Fitting an antibody to the helical face of a DUF86 protein

The surface this antibody covers is helical, with a tryptophan, a methionine and a histidine along one stretch and a run of arginines, acidic residues and glutamines along another. It belongs to a bacterial DUF86 domain-containing protein, and the binder is an Fv, the paired variable domains of a heavy and a light chain.

Target sequence: MGQRESNLLWLRDMLDHILSCQQQLEWTTDSQAVHVLTEVMLRDLDRCQRLCQGIHRRAEQHATAV

Starting design: VH: QVQLVQSGAEVKKPGSSVKVSCKASGYFFTSSFIHWVRQAPGQGLEWMGIIFPYSGTTYYNQRFKGRVTITADESTSTAYMELSSLRSEDTAVYYCAREGHYDHPLAYWGQGTLVTVSS VL: DIVMTQTPLSLSVTPGQPASISCRSSQSLLDINENYFLHWYLQKPGQSPQLLIYKLSNRFSGVPDRFSGSGSGTDFTLKISRVEAEDVGVYYCMQDLDLPETFGQGTKLEIK

The two are predicted to dock like this:
């Protein structure tokens, strides 16, 4: 469906962004930059978790309805 | 300090399009999601869609049936919402909004842009 | 889509008296970490909406402690222990558990 495909695109893009932030953390020790990068990663992780839970919930609903 | 400053009020004819801008400052533009919300006179808030400026990925409320296009320009730290095939019912204040900390939803709002659709 | 239904849609309160606003969702807003993705906003006359309460019961920065949120499952409540003149406006519940994010219809609070 279009919504499932859209959710998977969002999940991919947020995971890419988290990886980009992790890669920046490998070569910066500036405390202000570390704080910003980790805050951004936490927000992306929270949204990824919600997307995954939604996909999981809908898959479980279809499985039990059959 | 996070700020969202929107473009000015517009008067449009039915059948035309409008493009509202939302200039962000005080944070890394690609590090947050931008939402668009509208409010017709005397009515409630209606969520229109969201963009992730990092990738340009969007999600639109199906109520608008493909009339909404949301974009972002990283070089100017500006998000845009374009609404096409305007009708009088599209007369509303259009807001952009940004999430705050990872657990603060829609904590920062633009000042709103009035779009009036009349003959 | 998750439908958010507010009651009442309009409320007149004598200053100093409590107020209570209900919000009901068409499905549970609970995530796996036992957080509710239910939030409350106030739109004062002529202003943009402002965040009051996030994740059920957490007051946003600068929000007075006379505001509190509670609920569970699909039934949620915003309470104002003593209404003040500055509290006038329209209150909205909102969910961001799933896309599209959705608002309730709003509850207009007026002073008698």

All structures and binding effects here are computed predictions, not experimental findings. Numbering runs sequentially along each chain rather than by an antibody scheme. Binder residues are marked heavy or light, and unmarked residues are the target's. Each mutant is made from, and compared with, the incumbent, the best design so far.

1. Heavy G100 in CDR-H3 only grazes R43. Does heavy G100S help or harm binding? It is predicted to help, and becomes the incumbent. The serine makes no steady target contact, but heavy S31 gains a hydrogen bond to H17, heavy F33 settles against R43 and heavy Y54 against S20, while heavy E99 loses its salt bridge with R47. Replacing a flexible glycine may act indirectly, by steadying the loop.

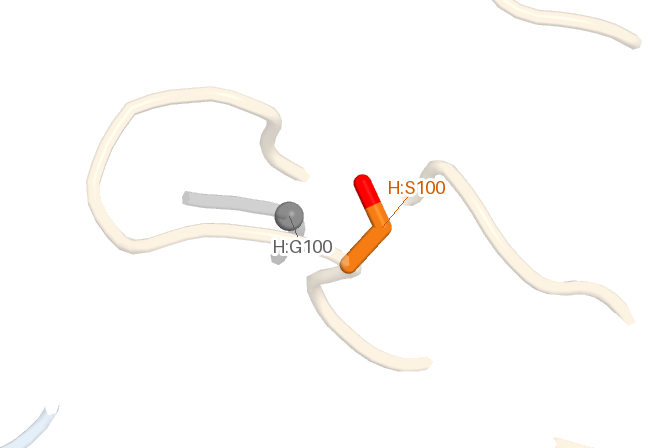
Heavy G100S, with no target residue near enough to draw; close-ups show the old side chain in gray, the new in orange and target residues in blue. The close-ups each come from a single predicted structure, whose polar contacts are dashed; only those that persist from model to model count as bonds in the text.

2. In CDR-H2, heavy S55 and heavy T57 both hydrogen-bond to D13, and the threonine also lies against L9 and W10. Light E101 in CDR-L3 forms a salt bridge with R47. Does heavy S55D/T57L with light E101W weaken or strengthen the grip? It greatly weakens the predicted grip. The mutant cannot be placed confidently, so its contacts are unknown. An acid beside D13 and the removal of polar partners are plausible causes, but cannot be separated.

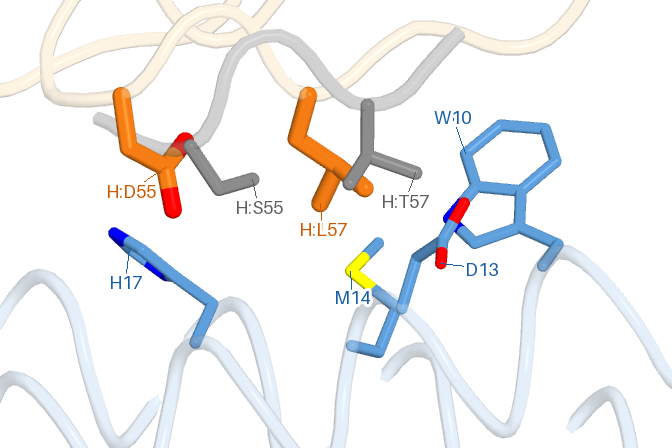
Heavy S55D/T57L near W10, D13, M14 and H17, with the old binder laid onto the new pose.

3. Heavy F52 in CDR-H2 nestles among W10, D13, M14 and H17. True or false: heavy F52Y binds about as well as the incumbent? False; it is predicted to bind worse. Tyrosine keeps that packing and adds hydrogen bonds to H17, R43 and D44, but heavy S31 lets go of H17 and V40, and heavy Y54 stops packing against D16. Accommodating the hydroxyl may cost more than its bonds repay.

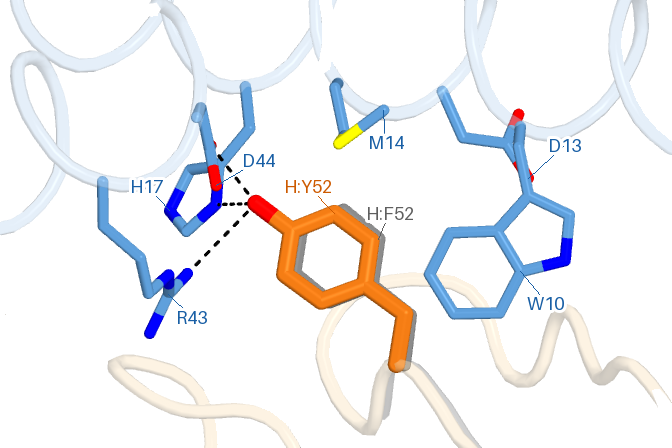
Heavy F52Y among W10, D13, M14, H17, R43 and D44.

4. Heavy F28 in CDR-H1 rests on V36. In CDR-H2, heavy Y54 covers D16, H17 and S20, hydrogen-bonding to D16, and heavy Y59 lies against S6 and W10. Is heavy F28P/Y54Q/Y59W an upgrade? More of a sidegrade, by prediction, so the incumbent stays. Proline has no steady contact and glutamine only hydrogen-bonds to H17, while tryptophan covers Q3, S6 and W10 and bonds to N7. Gains and losses may cancel.

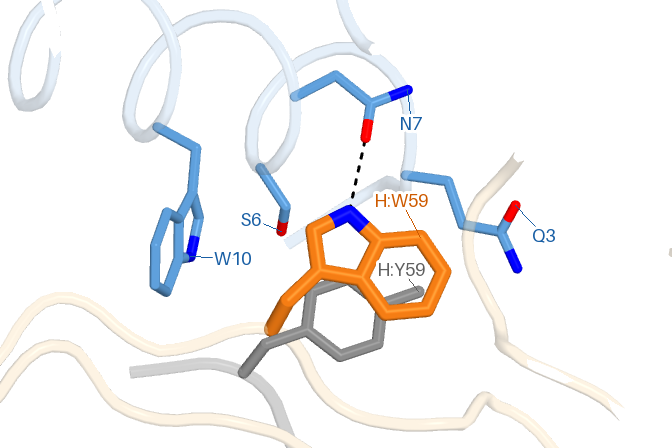
Heavy Y59W beside Q3, S6, N7 and W10.

5. Heavy T58 in CDR-H2 has a backbone hydrogen bond to W10. Does heavy T58M make the binder less effective? Yes, less effective in the model. Methionine scarcely reaches W10, and the bond is gone. Threonine's branched side chain may help hold the backbone in position, so even a backbone contact can depend on the residue.

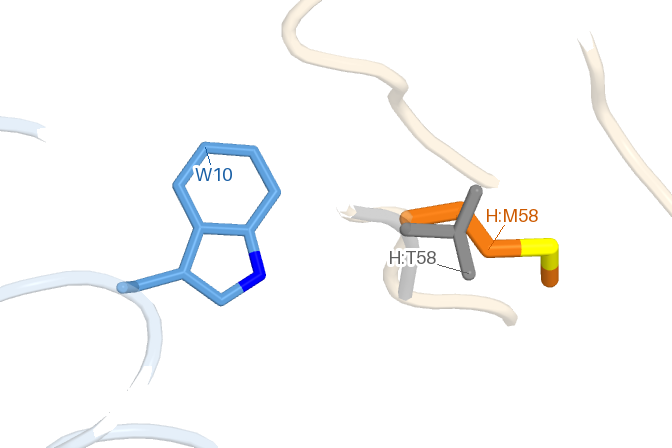
Heavy T58M beside W10.

6. Recall that heavy F52 sits among W10, D13, M14 and H17, heavy T57 touches L9, W10 and D13, and heavy T58 bonds to W10. How would you rate heavy F52W/T57R/T58R: helpful, hurtful or neutral? It hurts predicted binding. Tryptophan keeps the same neighbours and heavy R57 forms a salt bridge with D13, but heavy R58 loses the W10 bond and heavy Y54 leaves D16. The lost backbone bond echoes heavy T58M, though no single substitution can be blamed.

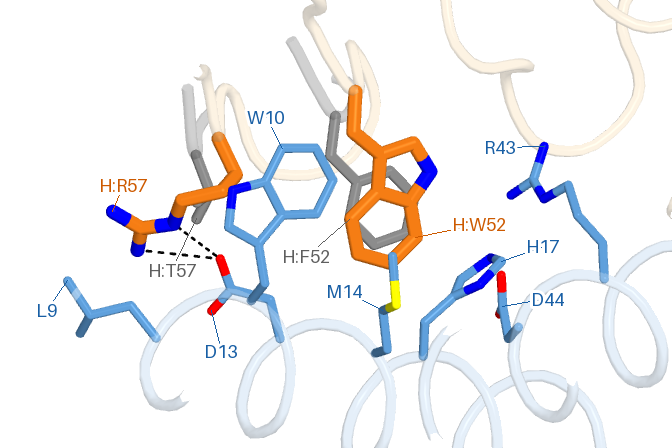
Heavy F52W/T57R with L9, W10, D13, M14, H17, R43 and D44.

7. Heavy S32 in CDR-H1 just brushes R43. Does heavy S32R help or harm? It harms modelled binding. Arginine forms a salt bridge with E39, but packing is lost between heavy Y54 and S20 and between heavy E99 and R43. Its bulk probably disturbs the surrounding fit.

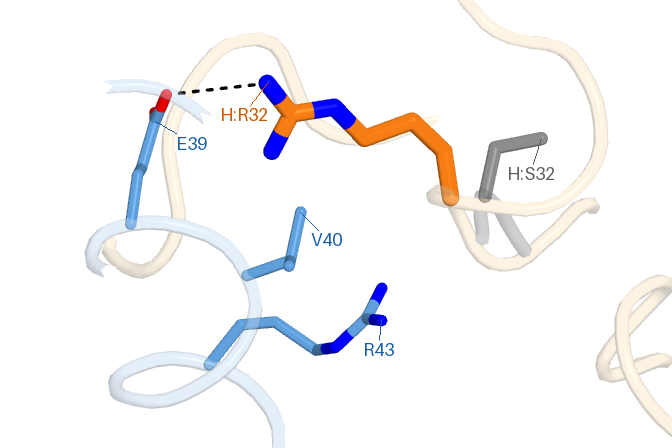
Heavy S32R near E39, V40 and R43.

8. Heavy I50 in CDR-H2 presses against W10. Would you expect heavy I50T to weaken or strengthen the grip? The computed grip is far weaker. Threonine still touches W10, but that tryptophan loses its packing with heavy F52 and its backbone bond with heavy T58. A smaller, more polar side chain seems to support it poorly.

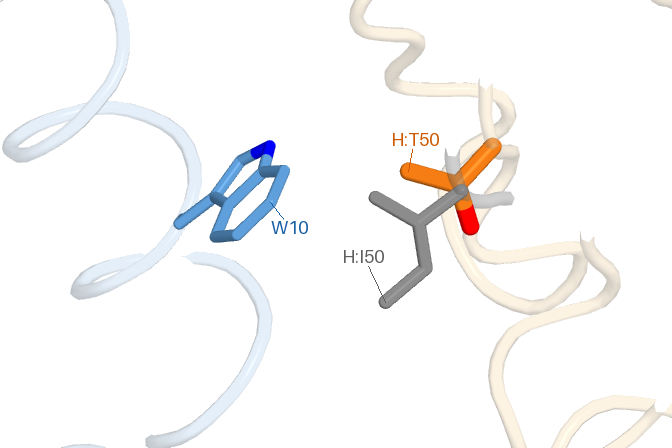
Heavy I50T beside W10.

9. Light E101 pairs its negative charge with R47. Light E101Y and the incumbent bind about equally: true or false? False; the mutant is predicted to bind worse. Tyrosine offers R47 a hydrogen bond in place of the salt bridge, and light L99 loses its backbone bond to Q3. An acid probably suits this arginine-rich neighbourhood better than a large neutral ring.

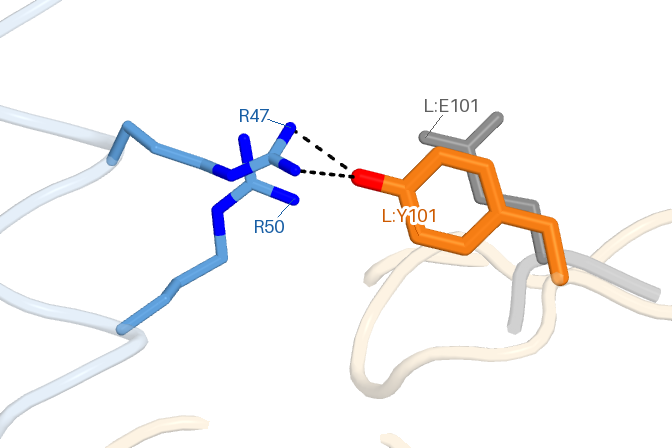
Light E101Y near R47 and R50.

10. Light D31 in CDR-L1 sits close to another acid, D46. Is light D31M an upgrade? Yes, a predicted upgrade, and it joins heavy G100S in the incumbent. Methionine lies along Q49, R50 and Q53, and light Q27 gains a hydrogen bond to R57, though some packing elsewhere is lost. The likely benefit is relief of charge repulsion together with a flexible nonpolar chain resting on the stems of long polar residues.

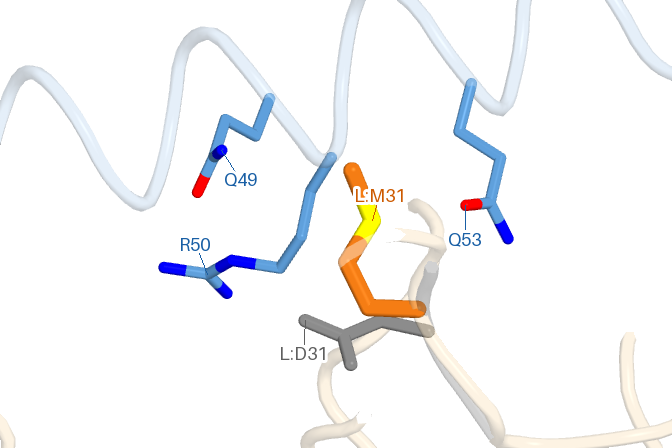
Light D31M beside Q49, R50 and Q53.

11. Heavy Y54 hydrogen-bonds to D16 and spreads over D16, H17 and S20. Does heavy Y54W leave the binder less effective? No, about equally effective as modelled, and the incumbent stays. Tryptophan keeps the packing against D16 and H17 without the hydrogen bond or the S20 contact, suggesting that either ring can serve here.

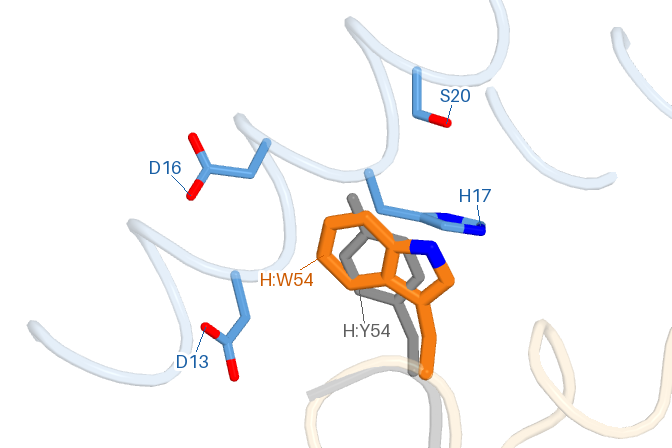
Heavy Y54W with D13, D16, H17 and S20.

12. Light S28 in CDR-L1 makes a backbone hydrogen bond to R57. Does light S28Q help, hurt or change nothing? It hurts predicted binding badly. Glutamine hardly meets R57, light Q27 loses its bond to that arginine, and light L30 and light I32 lose their backbone bonds to Q53. The small serine may permit a loop shape on which these bonds depend.

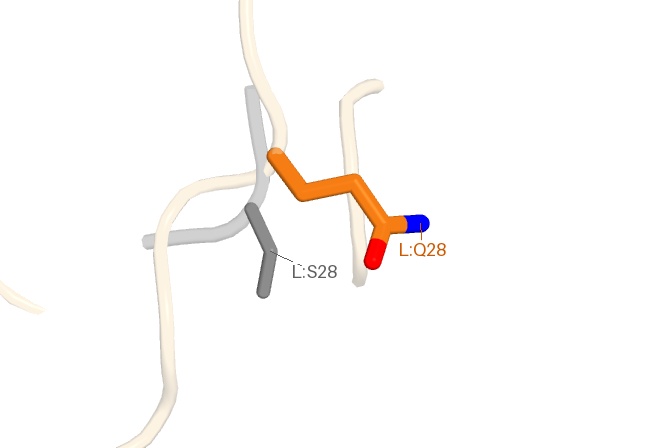
Light S28Q, with no target residue near enough to draw.

13. Return to heavy I50, lying against W10. Does heavy I50W help or harm? It does great harm to predicted binding. The new ring touches both W10 and R47, but heavy F33 comes off R43 and heavy D103 approaches the like-charged D46. With threonine also faring badly, this position appears to need both a hydrophobic side chain and a moderate size.

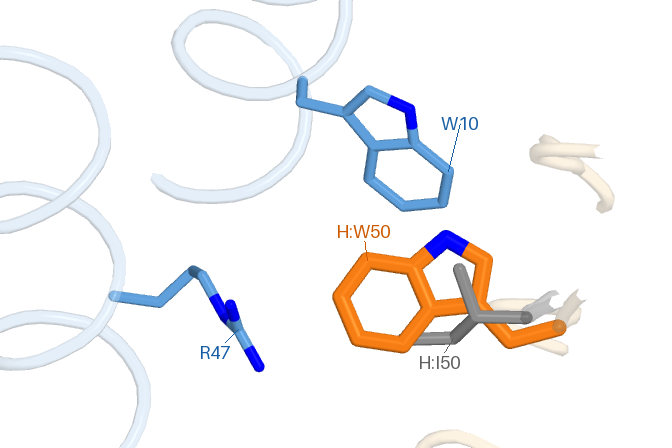
Heavy I50W with W10 and R47.

14. Heavy S31 in CDR-H1 hydrogen-bonds to H17, touches V40 and has a backbone bond to R43. Heavy S55 bonds to D13, and light K55 in CDR-L2 skims D46. Does heavy S31G/S55I with light K55H loosen or tighten the grip? The predicted grip is far looser, and no reliable bound arrangement emerges. Both mutants that replace heavy S55 end this way, hinting that its bond to D13 matters, but neither isolates it.

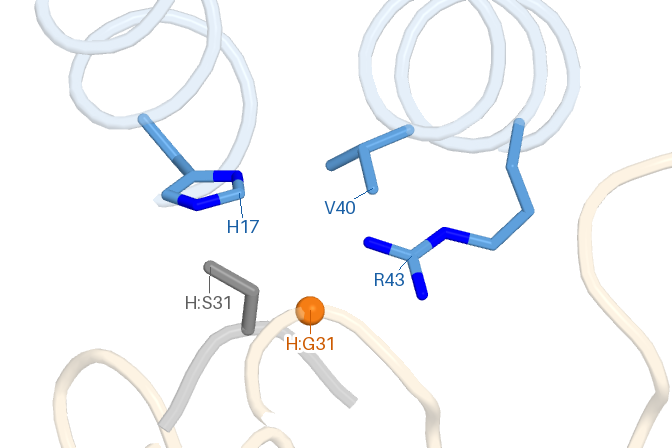
Heavy S31G near H17, V40 and R43.

15. Heavy F52 still lies among W10, D13, M14 and H17. Suppose someone claims that heavy F52N leaves binding about the same: true or false? False; computed binding is worse. Asparagine touches W10 and hydrogen-bonds to D13 but gives up M14 and H17. Taken with the tyrosine result, this suggests that the site prefers a plain nonpolar ring to added hydrogen bonds.

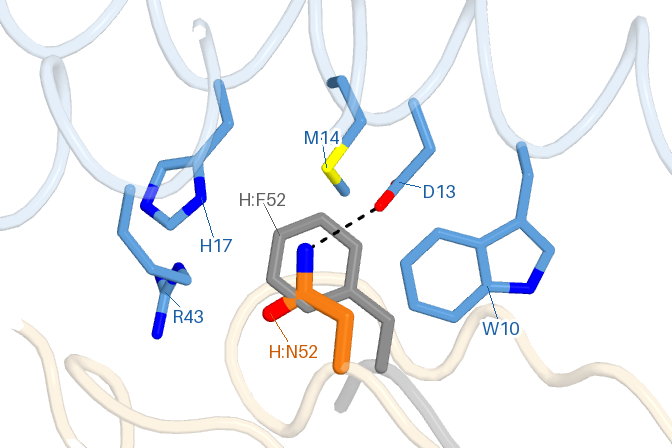
Heavy F52N among W10, D13, M14, H17 and R43.

16. Heavy Y54 covers D16, H17 and S20, heavy Y102 in CDR-H3 leans on L42, and light F37 in CDR-L1 rests against D46 and R50. Is heavy Y54W/Y102S with light F37Y an upgrade? Yes, by prediction, and all three substitutions enter the incumbent. Tryptophan covers D16 and H17, serine hydrogen-bonds to E39, and tyrosine keeps its predecessor's packing while bonding to D46. Elsewhere, heavy F33 gains packing against R47 and heavy D103 against R43, although that aspartate nears D46 and light E101 loses its salt bridge. Heavy Y54W alone is neutral, so the gain probably involves one or both of the other substitutions.

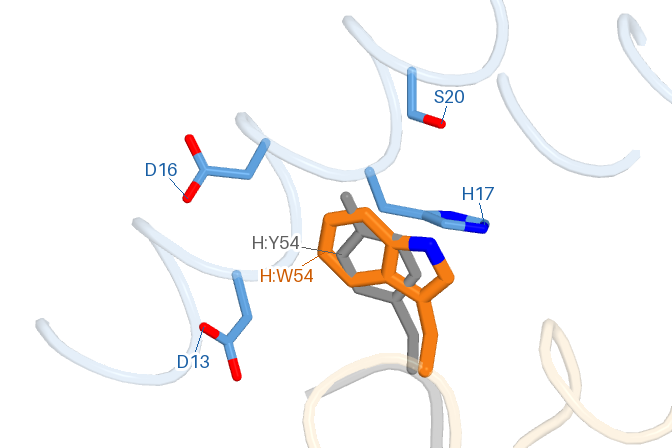
Heavy Y54W beside D13, D16, H17 and S20.

17. In CDR-L3, light D96 holds R50 by a salt bridge and a backbone bond, light L97 rests against R50, and light E101 now only brushes R47. Does light D96N/L97G/E101K make the binder less effective? Yes, far less effective in the model. Asparagine keeps just the backbone bond, glycine scarcely meets R50, and lysine puts a positive charge near R47. Removing acids opposite these arginines is a likely cause, though the lost leucine packing may contribute.

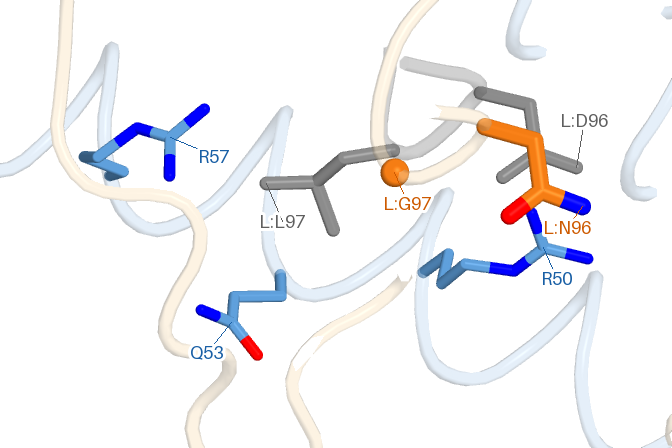
Light D96N/L97G near R50, Q53 and R57.

The best design overall carries heavy Y54W/G100S/Y102S and light D31M/F37Y. It is predicted to bind far better than the starting design, with a confidently modelled interface.

Final design: VH: QVQLVQSGAEVKKPGSSVKVSCKASGYFFTSSFIHWVRQAPGQGLEWMGIIFPWSGTTYYNQRFKGRVTITADESTSTAYMELSSLRSEDTAVYYCARESHSDHPLAYWGQGTLVTVSS VL: DIVMTQTPLSLSVTPGQPASISCRSSQSLLMINENYYLHWYLQKPGQSPQLLIYKLSNRFSGVPDRFSGSGSGTDFTLKISRVEAEDVGVYYCMQDLDLPETFGQGTKLEIK

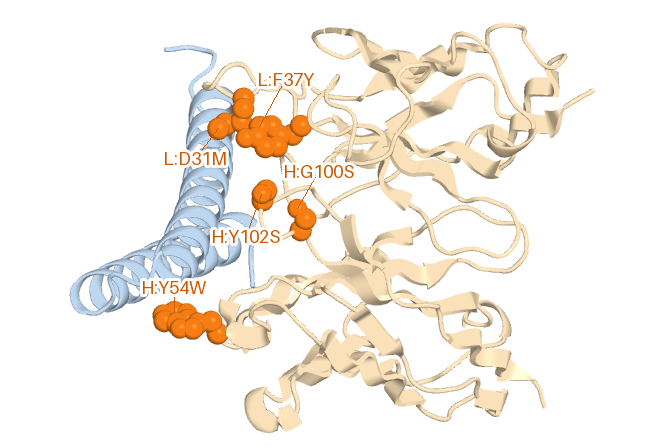
The whole final complex, with the target in pale blue, the binder in pale orange and side chains that differ from the start as orange spheres.

So what does this target want from a binder? Around W10, M14 and H17, the predictions favor closely fitted nonpolar side chains: isoleucine at heavy 50 and phenylalanine at heavy 52, flanked by aromatic rings at heavy 33, 54 and 59. They favor keeping threonine at heavy 58 and, less certainly, the small hydroxyl residues at heavy 55 and 57 that meet D13. Serine suits heavy 32, heavy 100 and light 28, probably for reasons of space and loop shape.

Along the charged stretch, the predictions favor acids in CDR-L3 facing the target's arginines, but methionine rather than an acid at light 31, near D46. Serine at heavy 102 and tyrosine at light 37, offering hydroxyls to E39 and D46, are favored as part of a combination. The predictions argue against resizing the side chains that cradle W10, making CDR-L3 more positive, and buying a new hydrogen bond or salt bridge at the expense of existing packing and backbone bonds.